Tuning an antibody against a DUF4158 protein

The target is a DUF4158 domain-containing protein from Gammaproteobacteria: MIPLKRIYLLPEAEITDLYARPIFNQDEQRLYFEMNQVELDKLSQFGTLKTKIYFILQLAYFKAKNQFFIFVFEDVLADVAYVLA

The starting binder is an antibody Fv, numbered sequentially along each chain: VH: QVQLQQSGPRLVRPSQTLSLTCAISGDSVSNGDYVWSWIRQSPSRGLEWLGRTHYVGRPLNDYAVSVKSRITVNPDTSRNQFTLQLNSVTPEDTALYYCARIHLLDPADVIWGQGTLVTVSS VL: QSALTQPASVSGSPGQSITISCTGTSSGIHPILVFSWYQQHPDKAPKVLLYEDSKRPSGVSSRFSGSKSGNTASLTISGLQAEDQADYHCSSIYLFIGLVFGGGTKLTVL

Predicted starting complex, target first:
Amino acid sequence: MIPLKRIYLLPEAEITDLYARPIFNQDEQRLYFEMNQVELDKLSQFGTLKTKIYFILQLAYFKAKNQFFIFVFEDVLADVAYVLA
Amino acid sequence: QVQLQQSGPRLVRPSQTLSLTCAISGDSVSNGDYVWSWIRQSPSRGLEWLGRTHYVGRPLNDYAVSVKSRITVNPDTSRNQFTLQLNSVTPEDTALYYCARIHLLDPADVIWGQGTLVTVSS
Amino acid sequence: QSALTQPASVSGSPGQSITISCTGTSSGIHPILVFSWYQQHPDKAPKVLLYEDSKRPSGVSSRFSGSKSGNTASLTISGLQAEDQADYHCSSIYLFIGLVFGGGTKLTVL
């Protein structure tokens, strides 16, 4: 396991982009926010609007970058509005 | 204290464009915490959501499928207002029109304009 | 015809409890599946009564309660009072349609 060595082979800006929280365009929103039945069943287990939105966002960001991110809703209002559309 | 003040014509002829304005005081149309919406009410159709604009660096709009081909909602940041344009109206578009500010994450946080009764008739 | 169906009218006497139903078609309903309720007195804009199925905004009496089972939301008003006489609307989000309202229920307090 030498994950640090692979990261070091890229320019610093490209390394930052690789691990940054996704910023989706409209096509990416359509792609990554789409949910299958297993994901929909899990969504139904959350009890509040905000927890449901947070689950959808983290799931989509994980689909895009294979990791979860720390954020507040105020940083991702375009994605929140998309999810609620 | 946030207020929404509506203006526009109360009589519009069939096939013309219905245009309404919602002026905002106490908040900014560019405030991304809120969506800026048009909702109408008639005896035959009840309450109908028509569309909204959401300003996050630029306007992002969503429209009801029933009017999507005829509607435009535009924010105006310089005048701090947003407008409804509904093209090719018919008498079925006769309704009481409301603008509303709705918090994106708090459905209880809704502020309505005073309402504008628009009659579409020759 | 709305995707959300409410009874056209309901009545009750002061002190009684009544329930208004709102049933949505399953096709196109949003996966987040939440209902809101609005109270509307004559010549006034609607006011949010309940959101997220059962939550009350500040200033709304605990006599108003809500529940959801499947695609059906219910508004219950206990201890009916004369000022409860109004129209009541449910709403939910439908994919590819947008925000949808029920047809409204006129509550008469006898």

The site is mostly helical and hydrophobic. The heavy chain covers target Phe73, Leu77, Val80 and Ala81, the light chain reaches Leu40 and Ile56, and both meet Leu49. All structures here are modelled, and every effect on binding comes from a calculated score rather than a measurement. Each round mutates the parent sequence, meaning the best design so far.

Round 1 is heavy-chain P107T, at a CDR-H3 proline resting on target Leu49. Predicted binding is essentially unchanged, so the parent sequence stays. Threonine finds no lasting partner and heavy-chain Leu104 leaves target Leu77, but new light-chain contacts with target Met35 and Ala85 may compensate.

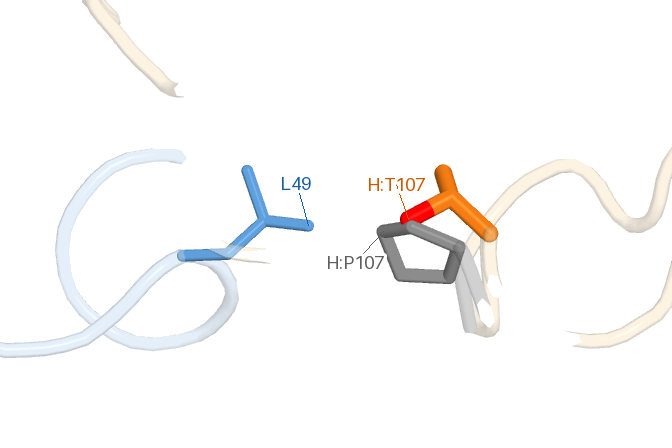
Heavy-chain P107T beside target Leu49, with the old side chain gray, the new one orange and the target blue. Each close-up shows one of several predicted models, with close polar atoms joined by dashes; the discussion ignores those that don't recur across predictions.

Round 2 pairs heavy-chain L104W with light-chain H30L. The leucine lies against target Leu77, Val80, Ala81 and Leu84, while the histidine hydrogen-bonds to the backbone of target Val83. The calculation strongly disfavors the pair, and it is dropped. The variant cannot be placed reliably on the target. Tryptophan may be too bulky, the histidine's bond may matter, or both.

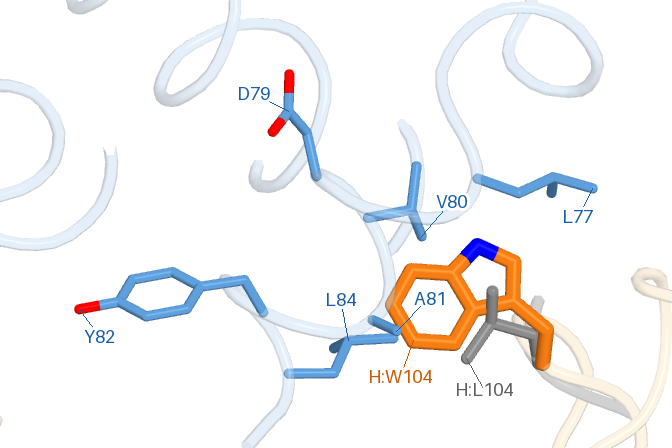
Heavy-chain L104W overlaid on the parent pose, near target Leu77, Val80, Ala81 and Leu84.

Round 3 tries heavy-chain D33I in CDR-H1, where aspartate grazes target Glu74 and Leu77. Predicted binding is stronger, and the mutation is kept. Isoleucine is just as peripheral, though light-chain His30 gains a hydrogen bond to the backbone of target Ala85. Removing a negative charge near target Glu74 plausibly relieves repulsion.

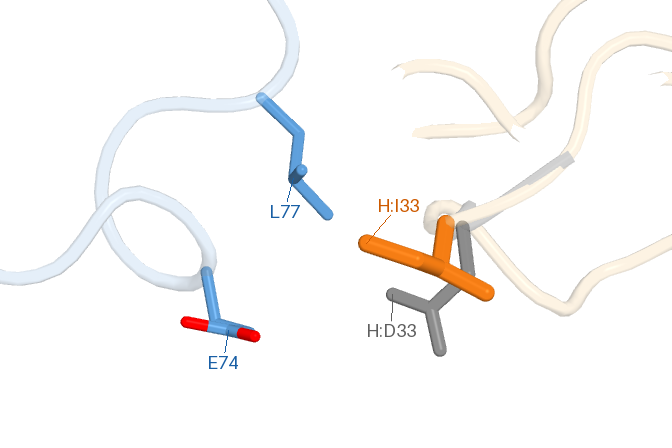
Heavy-chain D33I with target Glu74 and Leu77.

Round 4 combines heavy-chain L60R, at a CDR-H2 leucine just reaching target Ala78, with light-chain Y94R, at a CDR-L3 tyrosine with no consistent target contact. The pair is superior by the score, and both join the parent sequence. Heavy-chain Arg60 settles against target Ala78, perhaps through its longer reach, while light-chain Arg94 remains unengaged. Either mutation could supply the gain.

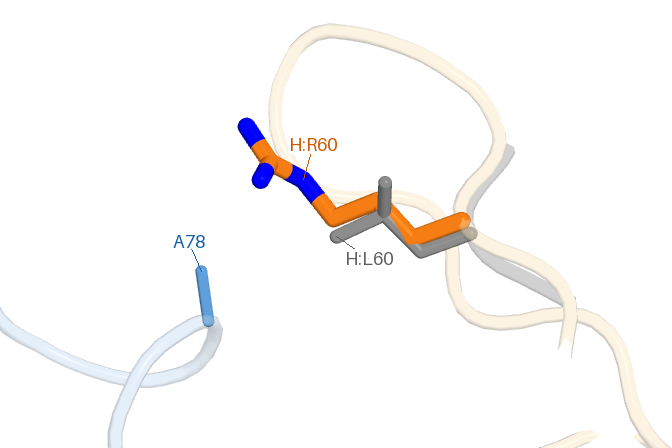
Heavy-chain L60R beside target Ala78.

Round 5 makes heavy-chain P107D and light-chain I93F, replacing residues that contact target Leu49 and Leu84, respectively. Predicted binding is much weaker, and neither is kept. Both contacts fade, and heavy-chain His54 loses target Ala81. A charge beside leucine and an ill-fitting ring are both plausible causes.

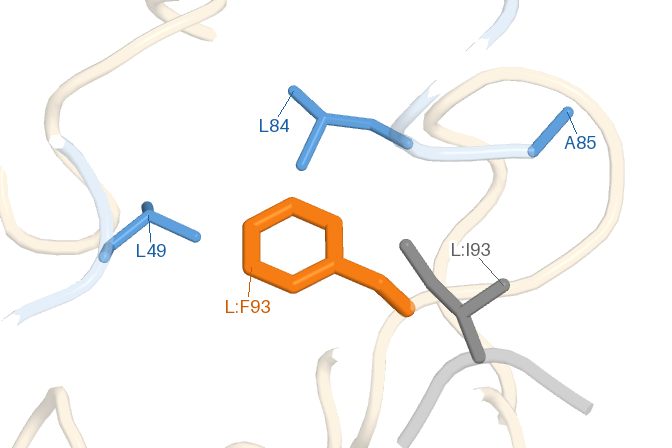
Light-chain I93F with target Leu49, Leu84 and Ala85.

Round 6 tests heavy-chain L105D, at a CDR-H3 leucine nestled against target Phe73 and Val80. This is expected to hurt badly, so leucine stays. No dependable bound arrangement emerges, probably because burying a carboxylate against nonpolar side chains strips away its water and offers nothing in return.

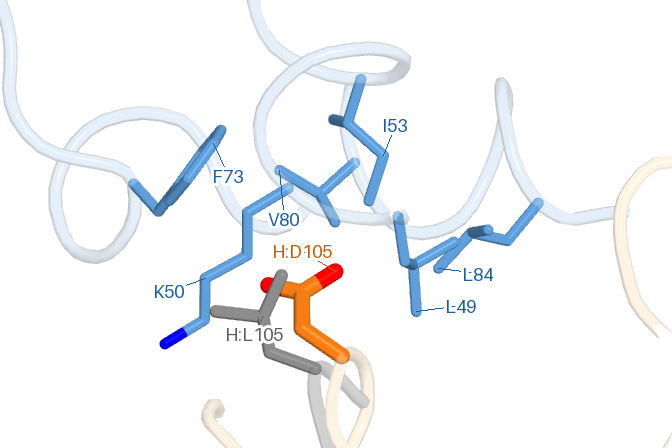
Heavy-chain L105D overlaid on the parent pose, near target Lys50, Phe73 and Val80.

Round 7 is light-chain E52V in CDR-L2. The glutamate leans on target Leu49 and hydrogen-bonds to its backbone. The calculation is about indifferent, and the parent sequence stands. Valine only brushes target Gly47, and the antibody repositions: light-chain His30 loses its hydrogen bonds while heavy-chain Arg52 and Asp62 reach target Ala85. These changes may roughly cancel.

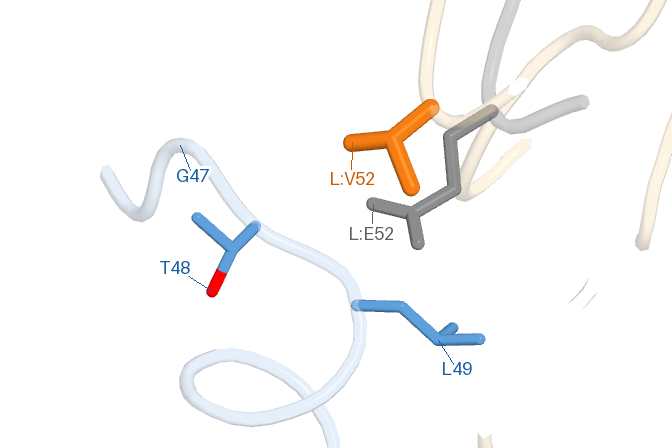
Light-chain E52V with target Gly47, Thr48 and Leu49.

Round 8 reverses a charge with light-chain R94D, where arginine has no regular partner on the target. The variant is far inferior by the score, so arginine remains. Aspartate has no partner either, and contacts do not explain the result. Longer-range electrostatics or loop shape might.

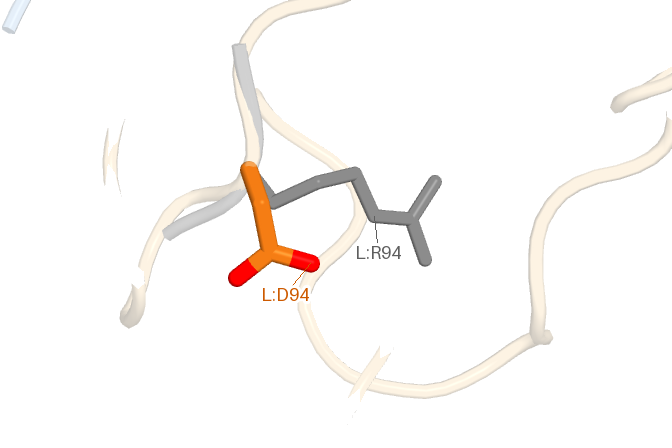
Light-chain R94D, with no target residue near enough to draw.

Round 9 applies heavy-chain P107T to the current parent sequence, whose proline still rests on target Leu49. This time the calculation favors it, and it is carried forward. Threonine only skims that leucine, and the antibody resettles. Heavy-chain Arg52 and Asp62 gain target Ala85, and heavy-chain Leu105 gains target Lys50, while losses include the bond from light-chain His30 to target Val83. The mutations adopted since round 1 apparently change what this substitution is worth.

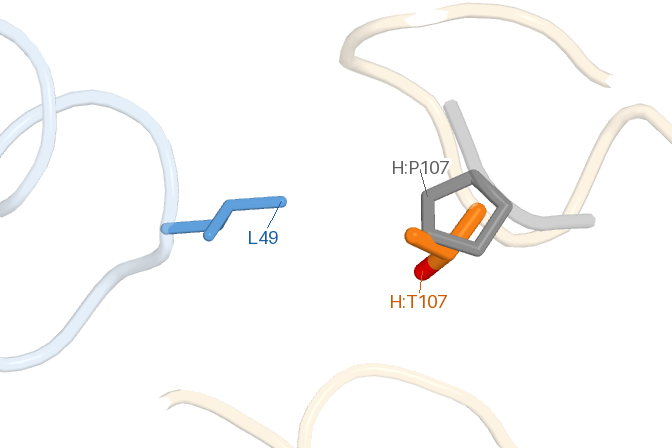
Heavy-chain P107T next to target Leu49.

Round 10 tries light-chain V34G, at a CDR-L1 valine touching target Leu49. Predicted binding is far weaker, and valine is retained. Glycine gives up the contact, likely leaving that leucine less covered and perhaps loosening the loop.

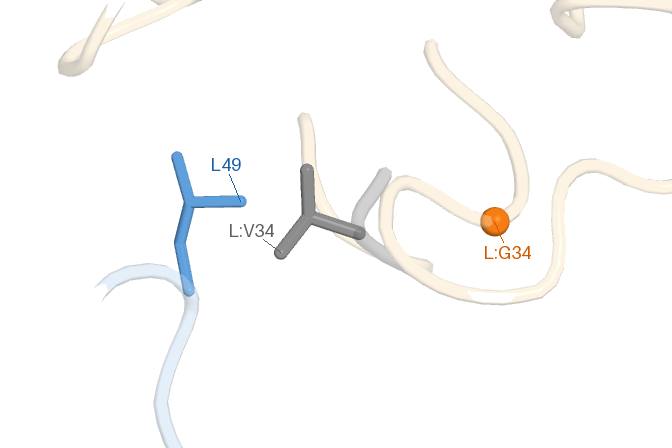
Light-chain V34G beside target Leu49.

Round 11 moves next door with light-chain L33Q, where leucine lies against target Leu49 and Lys52. The mutation is expected to hurt and is set aside. Glutamine holds neither contact, and light-chain Glu52 loses its hydrogen bond, although light-chain Ile97 gains a backbone bond to target Ala85. A polar amide seems poorly suited to a surface formed by leucine and the hydrocarbon stem of lysine.

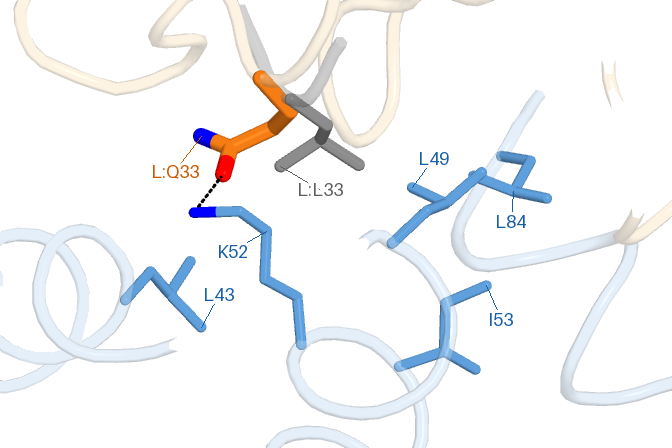
Light-chain L33Q among target Leu43, Leu49, Lys52 and Ile53.

Round 12 is light-chain I97K, at a CDR-L3 residue on the fringe of target Leu84 and Ala85. The score hardly moves, and the parent sequence is unchanged. Lysine grazes target Ala85 and can probably keep its charge in water, though light-chain Leu95 slips off target Ile56 and Val83.

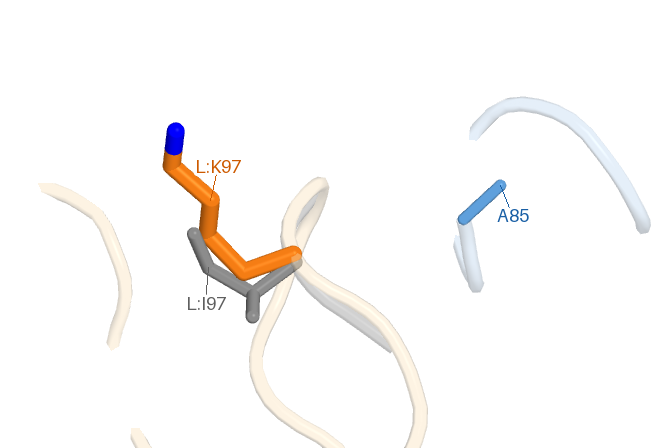
Light-chain I97K beside target Ala85.

Round 13 joins heavy-chain H54I to light-chain L33M. The histidine contacts target Leu77 and Ala81, and the leucine contacts target Leu49 and Lys52. Predicted binding is about equal, so neither is adopted. Isoleucine retains only target Ala81, whereas methionine keeps both partners and adds target Ile56. That fits a nonpolar preference at light-chain position 33, though the two mutations could be offsetting each other.

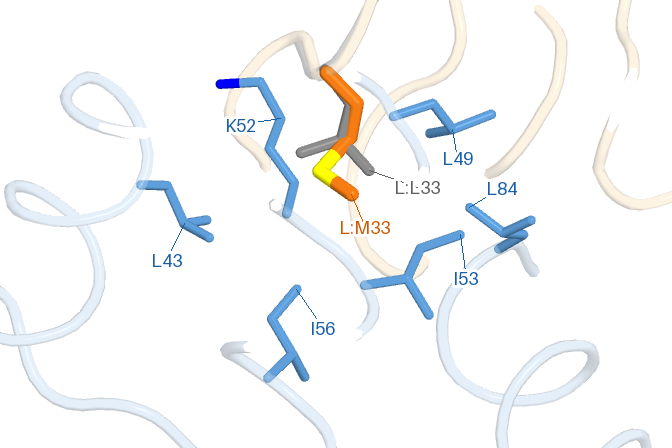
Light-chain L33M among target Leu49, Lys52, Ile53 and Ile56.

Round 14 makes light-chain L33H/V34E. Both original residues touch target Leu49, and the leucine also meets target Lys52. The pair is heavily disfavored by the calculation and discarded. Histidine keeps only the lysine contact, while the new glutamate bonds to the backbone of target Leu49 and light-chain Glu52 stops doing so. Exchanging one hydrogen bond for another probably cannot repay the lost hydrophobic cover.

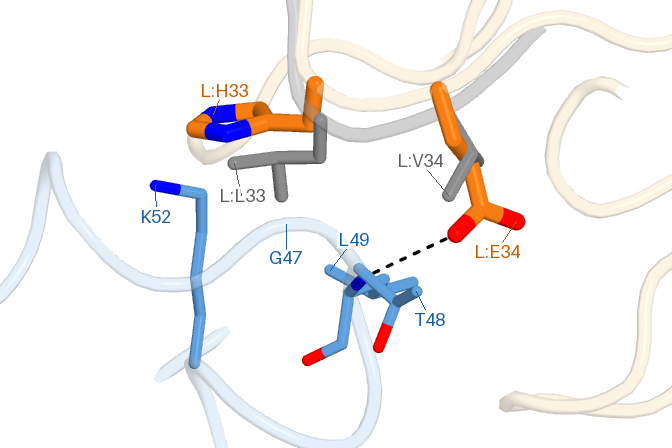
Light-chain L33H/V34E near target Gly47, Thr48, Leu49 and Lys52, with the parent overlaid on the variant's pose.

Round 15 tests light-chain L95Y, at a CDR-L3 leucine seated against target Ile56 and Val83. Predicted binding is weaker, so leucine stays. Tyrosine leaves both partners and merely brushes target Ala85 as the antibody moves, suggesting that its larger ring does not fit the same space.

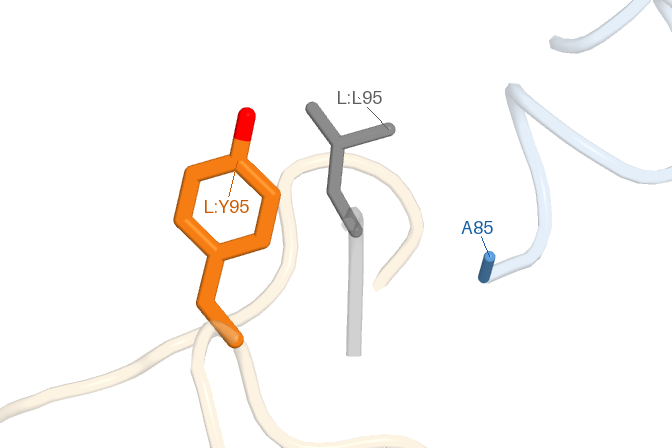
Light-chain L95Y near target Ala85, with the parent overlaid on the variant's pose.

The best design comes from round 9 and carries heavy-chain D33I/L60R/P107T with light-chain Y94R. Its interface is modelled with confidence, and its predicted binding is much stronger than the starting antibody's. Its sequence is: VH: QVQLQQSGPRLVRPSQTLSLTCAISGDSVSNGIYVWSWIRQSPSRGLEWLGRTHYVGRPRNDYAVSVKSRITVNPDTSRNQFTLQLNSVTPEDTALYYCARIHLLDTADVIWGQGTLVTVSS VL: QSALTQPASVSGSPGQSITISCTGTSSGIHPILVFSWYQQHPDKAPKVLLYEDSKRPSGVSSRFSGSKSGNTASLTISGLQAEDQADYHCSSIRLFIGLVFGGGTKLTVL

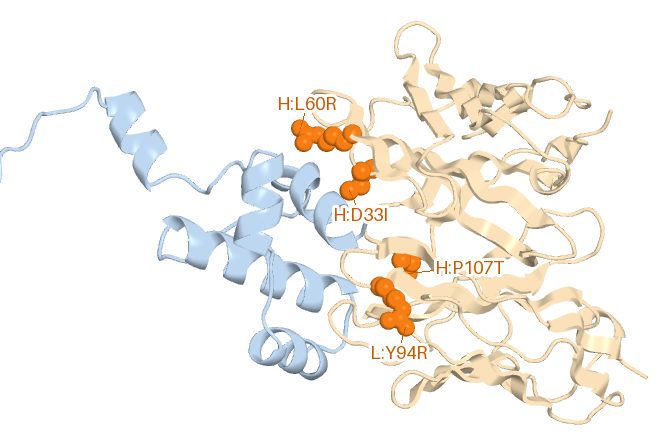
The final complex, with the target pale blue, the binder pale orange and side chains that differ from the start as orange spheres.

For this target, the predictions favor medium-sized hydrophobic side chains across the center of the site. Heavy-chain Leu104 and Leu105 cover target Phe73, Leu77, Val80 and Ala81. Light-chain Leu33 and Val34 cover target Leu49, and light-chain Leu95 meets target Ile56 and Val83. Light-chain Phe96, never varied here, lies against target Phe33, Tyr82 and Val83. Heavy-chain Arg52 and light-chain Glu52 hydrogen-bond to the target backbone, though the glutamate appears replaceable.

Around the edge, the calculation prefers isoleucine to aspartate at heavy-chain 33, arginines at heavy-chain 60 and light-chain 94 taken together, and, once those are present, threonine at heavy-chain 107. It advises against aspartate at light-chain 94, and against giving the central aliphatic positions a charged or polar group, a bulky ring or no side chain at all.